A nanobody against an Armillaria ubiquitin-like protein

This site on a ubiquitin-like protein from Armillaria mixes carboxylates, exposed backbone and scattered nonpolar side chains across its strands and loops. A binder has to cover the nonpolar patches while giving the polar groups partners to replace the water they lose. All structures and outcomes here are model predictions, untested by experiment.

Target sequence: MSTVASSSQLSPPPKFETDDDELVSNSDSITLKVLASTGHEKTFKLKSSTSLRKLFHVYAQTTGKDIDTLKFIYEGQRLNPHYTPKMYSMENEDTIDVMLEQIGGMARK

Starting nanobody: QVQLVESGGGLVQAGGSLRLSCAASGSVSGIRAMGWYRQAPGKQRELVAAIYSNGIIIYADSVKGRFTLSRDNAKNTVYLQMNSLKPEDTAVYYCNVRLSRSYWGQGTQVTVSS

Folding the sequences together gives this model.
């Protein structure tokens, strides 16, 4: 009596890294505009999964501002720097307002 | 393309009032925000007030309680009621309308005399 055994010792075909992994196309990348209270606009491209803190840091560095003096607003609401454009459902070409922080500890006395 | 028509500026005594209007026309589907900026002589332009499509309004601290922004959605028009005007409010006021990009009015002069 011999047992029939199906032997599949051959390696599966090489795995494909599909070129369709261009899922990093426009749907993964987002272009956001940051509009200062002065009316100056700067455009940034980032992944929609990137923390907004990175955007805020680059903005502050590029404009010579102290990041702690800035607040960033999207559709009237202050953005949490730990969140992502995806979490806010931001769309390509959306605008973020940047303004001076009102307080910054000036009335410490 | 979007065209902006601003009106309502002028000369007024301190303590007086003015009402600015800005009507957007043309390809105005999908406006995300409308508002006003101002630029005083020798200064950078600054935000005065903005209203977002969700109805939230923000104001510069220097105008809170004195200025009121409102919008007529049917006419794609925004109004800035400016009360208790001060000489420091003297500036050119620019309408700003945001769609996929920002559109700017040509500006209207507001002059507040002492």
């Amino acid at each position: 009596m011999s047992t029939v055994a199906s032997s599949s010792q051959l390696s599966p075909p090489p795995k494909f890294e599909t070129d369709d992994d261009e899922l990093v196309s426009n749907s993964d990348s987002i272009t956001l505009k940051v509009l200062a209270s002065t009316g100056h606009e700067k455009t940034f491209k980032l992944k929609s999964s990137t923390s907004l803190r990175k955007l805020f840091h680059v903005y502050a560095q590029t404009t010579g501002k102290d990041i702690d003096t800035l607040k960033f607003i999207y559709e009237g609401q202050r953005l949490n720097p730990h969140y992502t454009p995806k979490m806010y459902s931001m769309e390509n070409e959306d605008t973020i307002d940047v303004m001076l922080e009102q307080i910054g500890g000036m009335a410490r006395k | 393309q979007v065209q902006l028509v601003e009106s309502g500026g002028g000369l007024v005594q301190a303590g007086g009032s003015l009402r600015l209007s800005c009507a957007a026309s043309g390809s105005v589907s999908g406006i995300r925000a409308m508002g006003w900026y101002r630029q005083a002589p020798g200064k950078q332009r600054e935000l005065v007030a903005a209203i977002y499509s969700n109805g939230i309004i923000i104001y510069a601290d220097s105008v809170k309680g004195r200025f009121t922004l409102s919008r007529d959605n049917a006419k794609n028009t925004v109004y800035l009621q400016m009360n208790s005007l001060k000489p420091e409010d003297t500036a050119v006021y620019y309408c700003n309308v945001r769609l996929s990009r920002s559109y700017w009015g040509q500006g209207t002069q507001v002059t507040v005399s002492s």

Numbering is sequential along each chain, with no antibody scheme applied. In the starting binder, Arg32 of CDR1 forms salt bridges with target Glu75 and Asp94, and Arg98 of CDR3 pairs with target Asp97. CDR2 lies over the target's Glu75–Gln77 loop, and the framework meets target Ser37 and Thr38. Every substitution is in the binder, and each mutant is compared with the baseline, the best design so far.

1. The Arg32→Gly/Asn54→Met/Arg98→Lys mutant loses predicted affinity. Glycine cannot reach target Glu75 or Asp94, and methionine lacks the amide through which Asn54, in CDR2, hydrogen-bonds to the Glu75 backbone. Lysine keeps the charge facing target Asp97 but not arginine's broad guanidinium. No reliable pose emerges, and the effects cannot be separated.

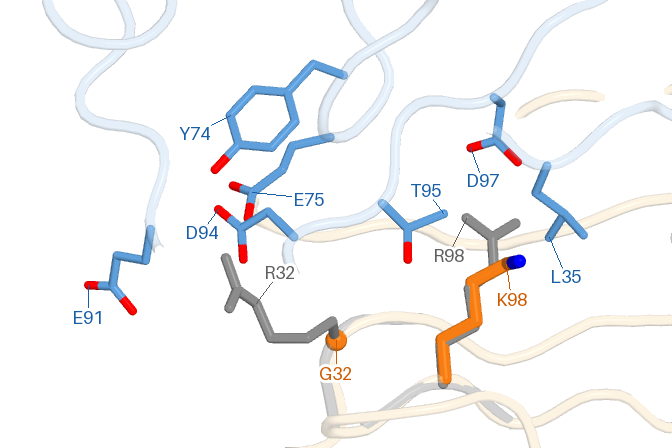
Arg98→Lys and Arg32→Gly laid onto the baseline pose near target Glu75, Asp94 and Asp97, with old side chains gray, new ones orange and target residues blue. Here and below, any dashes link polar atoms that lie close in one sampled model; the discussion ignores those that don't recur across predictions.

2. Swap in Tyr52→Leu/Asn54→Tyr and the model gives a weaker binder, with no settled pose. In CDR2, Tyr52 rests against target Glu75 and Gly76 and hydrogen-bonds to Asp97. Leucine offers neither a flat ring nor a hydrogen-bonding group, while tyrosine at 54 may be too long to replace asparagine's backbone bond.

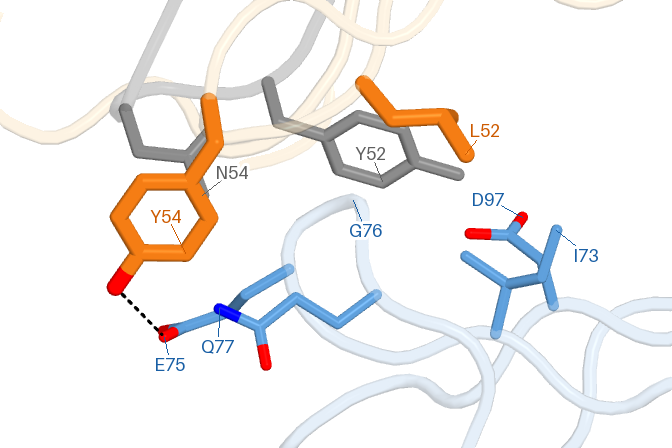
Tyr52→Leu and Asn54→Tyr beside target Glu75, Gly76 and Asp97.

3. The binder is modified by Ile56→Leu/Arg98→Val, and its computed affinity falls. Leucine preserves the nonpolar character of CDR2's contact with target Gly76 and Gln77. Valine is the sharper change, lacking the reach to lie along target Thr95 and the charge to pair with Asp97. The model cannot place this mutant reliably.

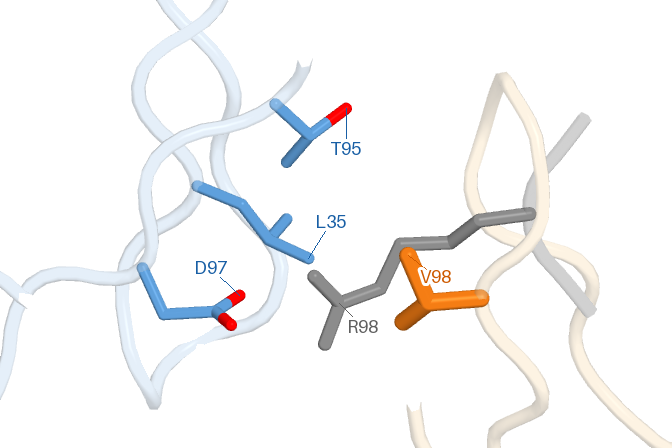
Arg98→Val with target Leu35, Thr95 and Asp97.

4. The Arg32→Lys/Ile56→Tyr/Arg98→Glu mutant is one to drop, predicted to bind worse. Lysine retains the charge at 32 and tyrosine adds bulk at 56, but glutamate would put a negative charge beside target Asp97. Repulsion is a plausible cause, though the pose is too uncertain to show it.

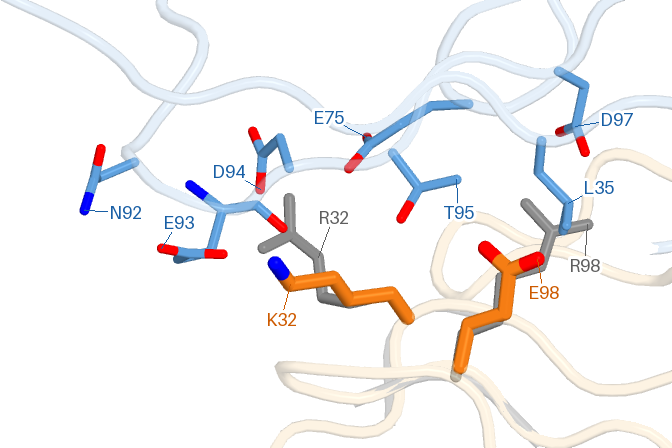
Arg98→Glu and Arg32→Lys overlaid on the baseline pose near target Glu75, Asp94 and Asp97.

5. With Tyr52→Arg/Ile56→Gln in place, the binder underperforms the baseline in the model, and its placement is unresolved. Arginine might seem suited to target Asp97, but it replaces a rigid ring with a flexible chain. Glutamine also makes the surface facing target Gly76 more polar.

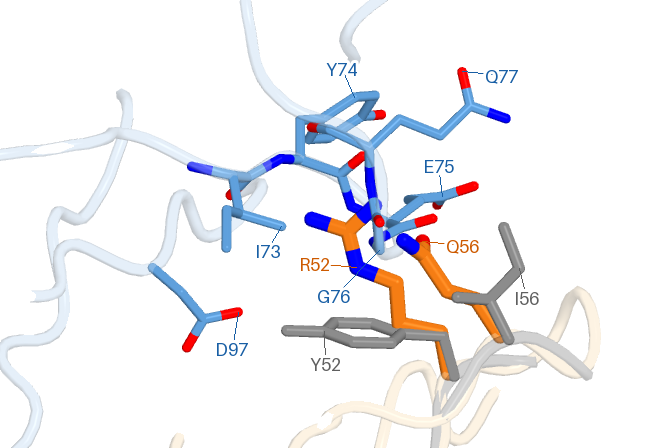
Tyr52→Arg and Ile56→Gln superposed on the baseline pose beside target Glu75, Gly76, Gln77 and Asp97.

6. The Tyr52→Arg/Ser100→Thr mutant's predicted grip is looser, again without a dependable pose. Ser100, in CDR3, bonds to target Lys33 through its backbone, which threonine retains. Suspicion therefore falls on Arg52, shared with mutant 5: positive charge apparently does not replace the ring's fit.

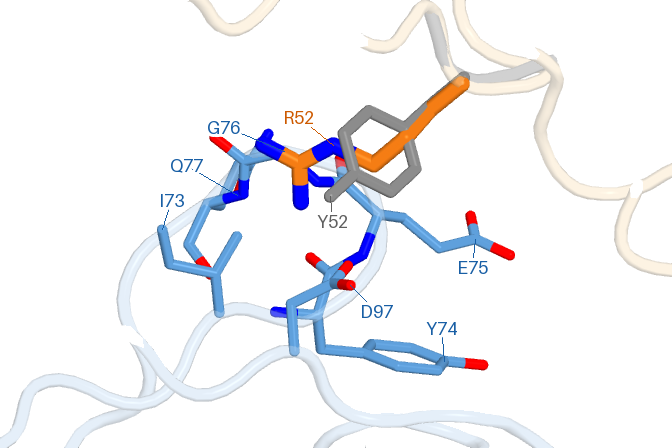
Tyr52→Arg set on the baseline pose among target Ile73, Glu75, Gly76 and Asp97.

7. The Val28→Ile/Ile56→Leu mutant keeps about the same predicted affinity. Position 28, in CDR1, has no lasting target contact either way, and Leu56 covers target Gly76 and Gln77 as isoleucine does. Framework Tyr37 and Arg45 lose touch with target Ser37 and Thr38, respectively. Tolerance of Leu56 points to Val98 as the liability in mutant 3. The baseline stays.

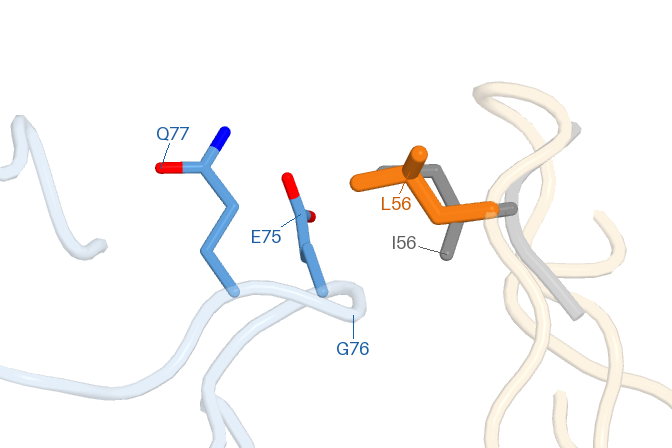
Ile56→Leu next to target Glu75, Gly76 and Gln77.

8. Swap in Tyr52→Asn/Arg98→Trp and the binder is expected to end up weaker. Both original residues bond to target Asp97. Asparagine is probably too short to reproduce tyrosine's contact, and tryptophan cannot form a salt bridge. No trustworthy pose is available to show what they do instead.

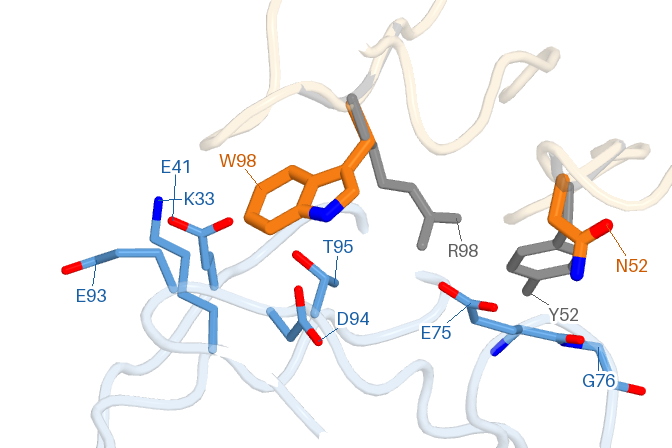
Arg98→Trp and Tyr52→Asn placed on the baseline pose near target Lys33, Glu75, Gly76 and Thr95.

9. The binder takes Ile56→Tyr/Ser102→Asp, and its predicted affinity rises. Tyr56 keeps the contact with target Gly76 but gives up Gln77; a flat ring may suit the backbone that glycine leaves exposed. In CDR3, Ser102 only grazes target Leu35, whereas Asp102 sits near the like charge of target Glu41. These contacts do not readily explain the gain. Both substitutions enter the baseline.

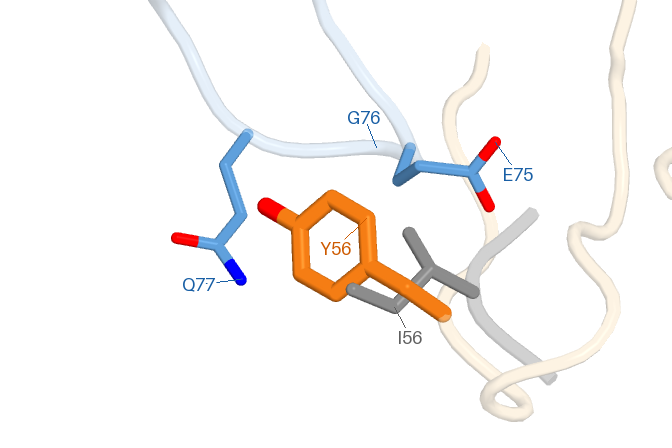
Ile56→Tyr alongside target Glu75, Gly76 and Gln77.

10. The Arg32→Pro/Ser53→Gly mutant is set aside, with far worse modelled binding and no clear pose. Proline removes the salt bridges to target Glu75 and Asp94 and constrains the CDR1 backbone. Ser53 merely brushes Glu75, though glycine there could loosen CDR2.

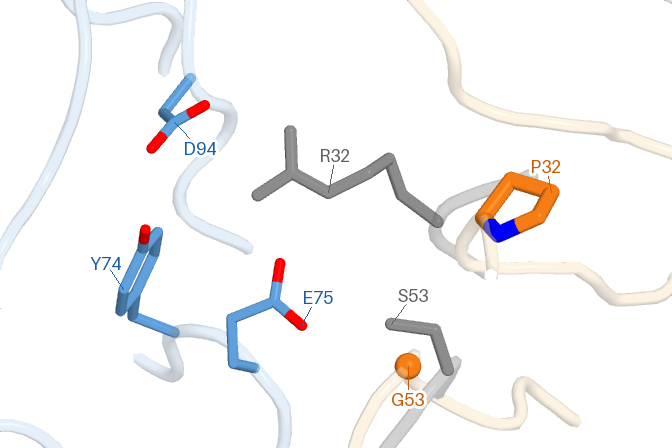
Arg32→Pro and Ser53→Gly with target Tyr74, Glu75 and Asp94.

11. With Arg32→Gln/Tyr52→Gly in place, the binder is predicted to fall far short of the baseline. Glutamine can hydrogen-bond but brings no charge to target Glu75 and Asp94, and glycine removes the entire side chain that reaches target Asp97. Stripping that much from around Glu75 may explain why the model finds no firm placement.

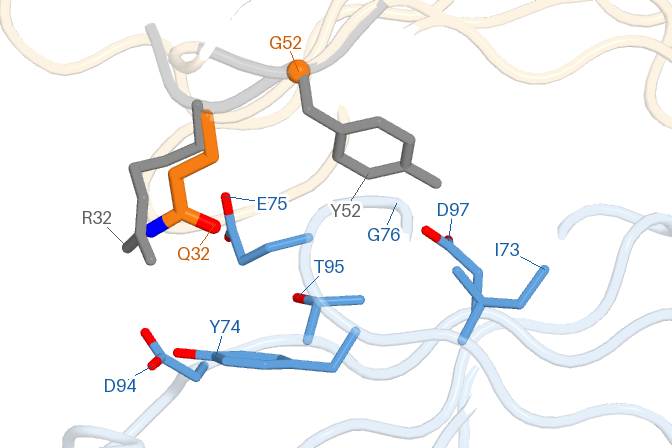
Tyr52→Gly and Arg32→Gln laid over the baseline pose near target Glu75, Gly76, Asp94 and Asp97.

12. The Arg32→His/Ile58→Tyr mutant's computed grip is far tighter. His32 gives up the salt bridges but lies against target Glu75 and hydrogen-bonds to it. In CDR2, Ile58 only skims target Ile73, Gly76 and Met99, while Tyr58 settles against Met99, a favorable kind of aromatic–methionine pairing. Binder Asn54 also gains packing and a backbone hydrogen bond at target Gly76. Neither substitution is isolated, and both enter the baseline.

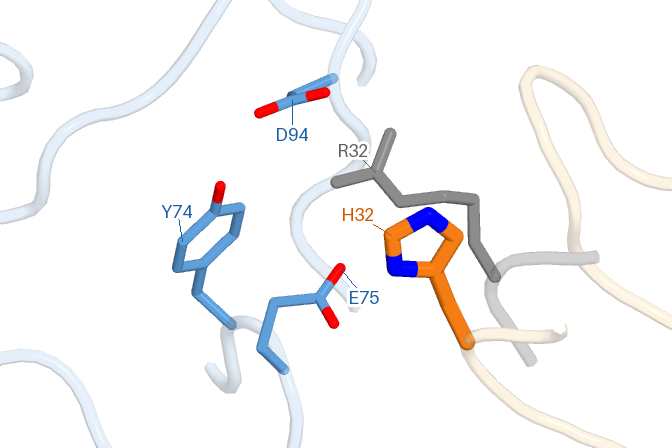
Arg32→His facing target Tyr74, Glu75 and Asp94.

13. The Ser53→Asn/Asn54→Leu/Tyr58→Gly mutant loses much of its predicted affinity, and its pose is uncertain. Leucine resembles asparagine in size, but its side chain cannot bond to the backbone of target Glu75 and Gly76. Glycine removes the ring covering target Met99. Either loss could matter, and they obscure any effect of Asn53.

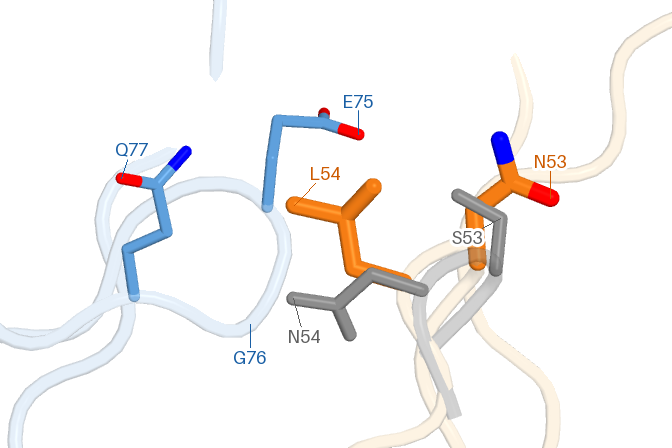
Asn54→Leu and Ser53→Asn overlaid on the baseline pose at target Glu75, Gly76 and Gln77.

14. Swap in Tyr56→Asn/Ser100→Gly and the model gives a much weaker binder that it cannot dock convincingly. Asparagine offers little nonpolar surface to target Gly76, echoing Gln56 in mutant 5. Ser100 now makes only glancing contact with target Lys33 and Glu93, but glycine could still unsettle CDR3.

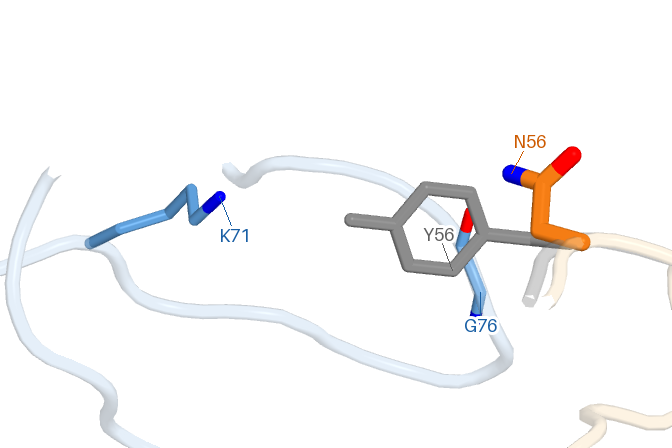
Tyr56→Asn set on the baseline pose near target Lys71 and Gly76.

15. The binder receives His32→Arg/Tyr52→Trp, and its predicted affinity holds roughly steady. Arg32 restores the salt bridges to target Glu75 and Asp94. Trp52 reproduces tyrosine's contacts, lying against target Ile73, Glu75, Gly76 and Asp97 and hydrogen-bonding to Asp97. Both rings carry a donor, which may be the feature that matters. The baseline is unchanged.

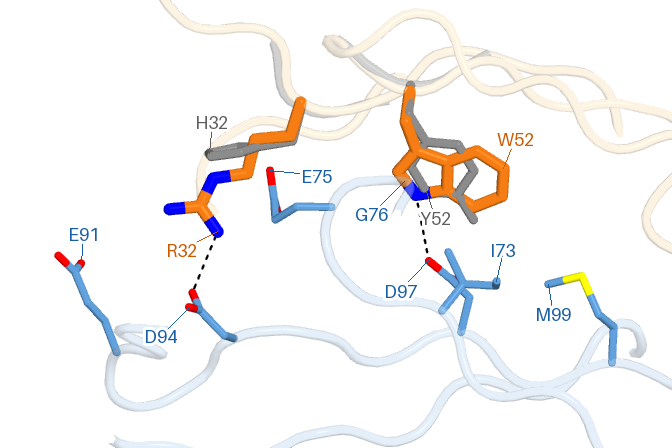
Tyr52→Trp and His32→Arg among target Ile73, Glu75, Gly76, Asp94 and Asp97.

16. The His32→Arg/Asn54→Val/Arg98→Glu mutant is discarded, as it is predicted to bind far worse and has no reliable pose. Arg32 is tolerated in mutant 15, so the other substitutions are likelier causes. Valine forfeits the bonds to the target's Glu75–Gly76 backbone, and glutamate again sets like charges together at target Asp97.

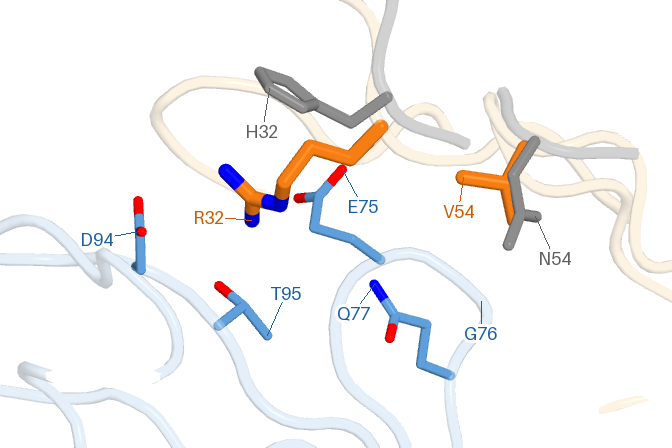
His32→Arg and Asn54→Val superposed on the baseline pose near target Glu75, Gly76 and Asp94.

17. With Tyr52→Phe/Tyr56→Gly/Arg101→Ala in place, the binder trails the baseline by a wide predicted margin. Phenylalanine keeps the ring but cannot hydrogen-bond to target Asp97, glycine uncovers target Gly76, and alanine removes a CDR3 charge that scarcely meets target Lys33. With several changes and an unresolved pose, the missing hydroxyl cannot take the blame alone.

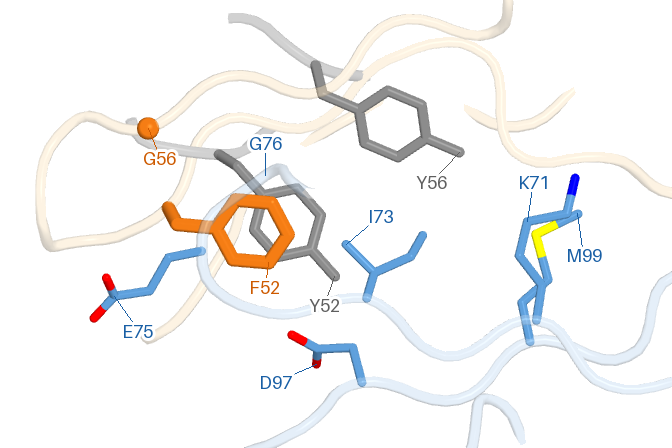
Tyr52→Phe and Tyr56→Gly beside target Ile73, Gly76 and Asp97.

18. The Tyr52→Leu/Arg101→Ser mutant's modelled grip is far looser, and its placement is doubtful. Arg101 has only marginal contact with target Lys33, while Tyr52 spans target Ile73, Glu75, Gly76 and Asp97. As in mutant 2, leucine supplies neither ring nor donor, making it the more probable cause.

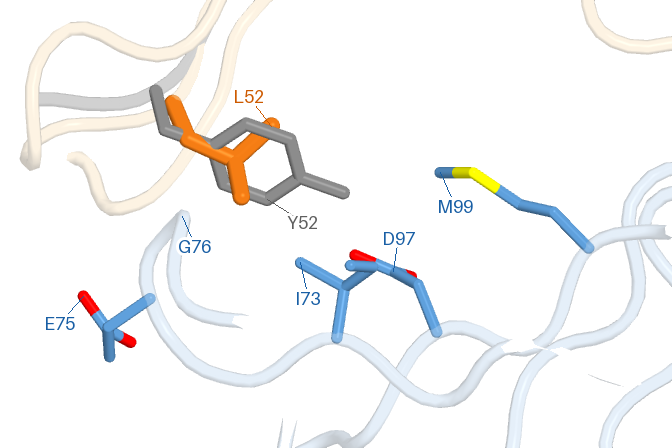
Tyr52→Leu placed on the baseline pose among target Ile73, Glu75, Gly76 and Asp97.

19. The His32→Arg/Ser53→His/Ile57→Thr mutant gains predicted affinity. Arg32 again pairs with target Glu75 and Asp94, and His53 turns serine's faint contact with Glu75 into a hydrogen bond. Position 57, in CDR2, makes no sustained target contact before or after, while binder Tyr52 now also reaches target Met99. Fuller pairing of Glu75 may explain the gain, though no substitution is tested alone. All three are carried forward.

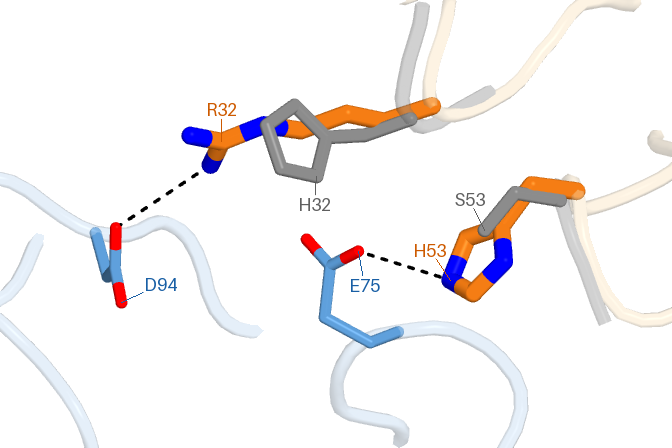
His32→Arg and Ser53→His facing target Glu75 and Asp94.

Mutant 19 is the best design overall, with a confidently modelled interface and far better predicted binding than the start. Its net changes are Ser53→His/Ile56→Tyr/Ile57→Thr/Ile58→Tyr/Ser102→Asp.

Final nanobody: QVQLVESGGGLVQAGGSLRLSCAASGSVSGIRAMGWYRQAPGKQRELVAAIYHNGYTYYADSVKGRFTLSRDNAKNTVYLQMNSLKPEDTAVYYCNVRLSRDYWGQGTQVTVSS

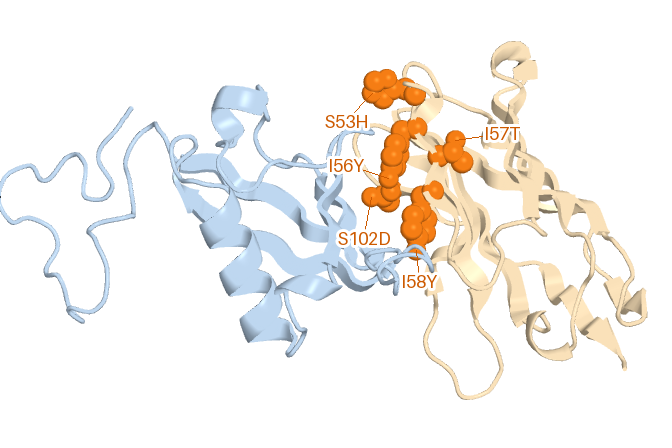
The whole final complex, with the target pale blue, the binder pale orange and side chains that differ from the start as orange spheres.

The predictions favor a binder that gives the target's carboxylates polar partners and covers the neighboring surface with aromatic rings. Target Asp97 is best served by arginine at binder position 98 and a ring bearing a hydrogen-bond donor, tyrosine or tryptophan, at 52. Target Glu75 takes arginine or histidine at 32 and accepts histidine at 53, while Asn54 bonds to the Glu75–Gly76 backbone. Position 56 suits a sizeable, largely nonpolar side chain, with tyrosine covering target Ile73 and Gly76 in the final model, and Tyr58 covers target Met99. The framework completes the interface, with Leu47 bonding backbone to backbone with target Ser37, and Asp61 and Lys64 bonding to target Gln102.

The predictions disfavor replacing Arg98, especially with an acid, losing the ring or donor at 52, putting nonpolar or bulky residues at 54, and using glycine or polar amides at 56. Binder Asp102 is tolerated near target Glu41, but nothing shows that it helps. Since every mutant combines substitutions, these preferences are inferred from recurring patterns.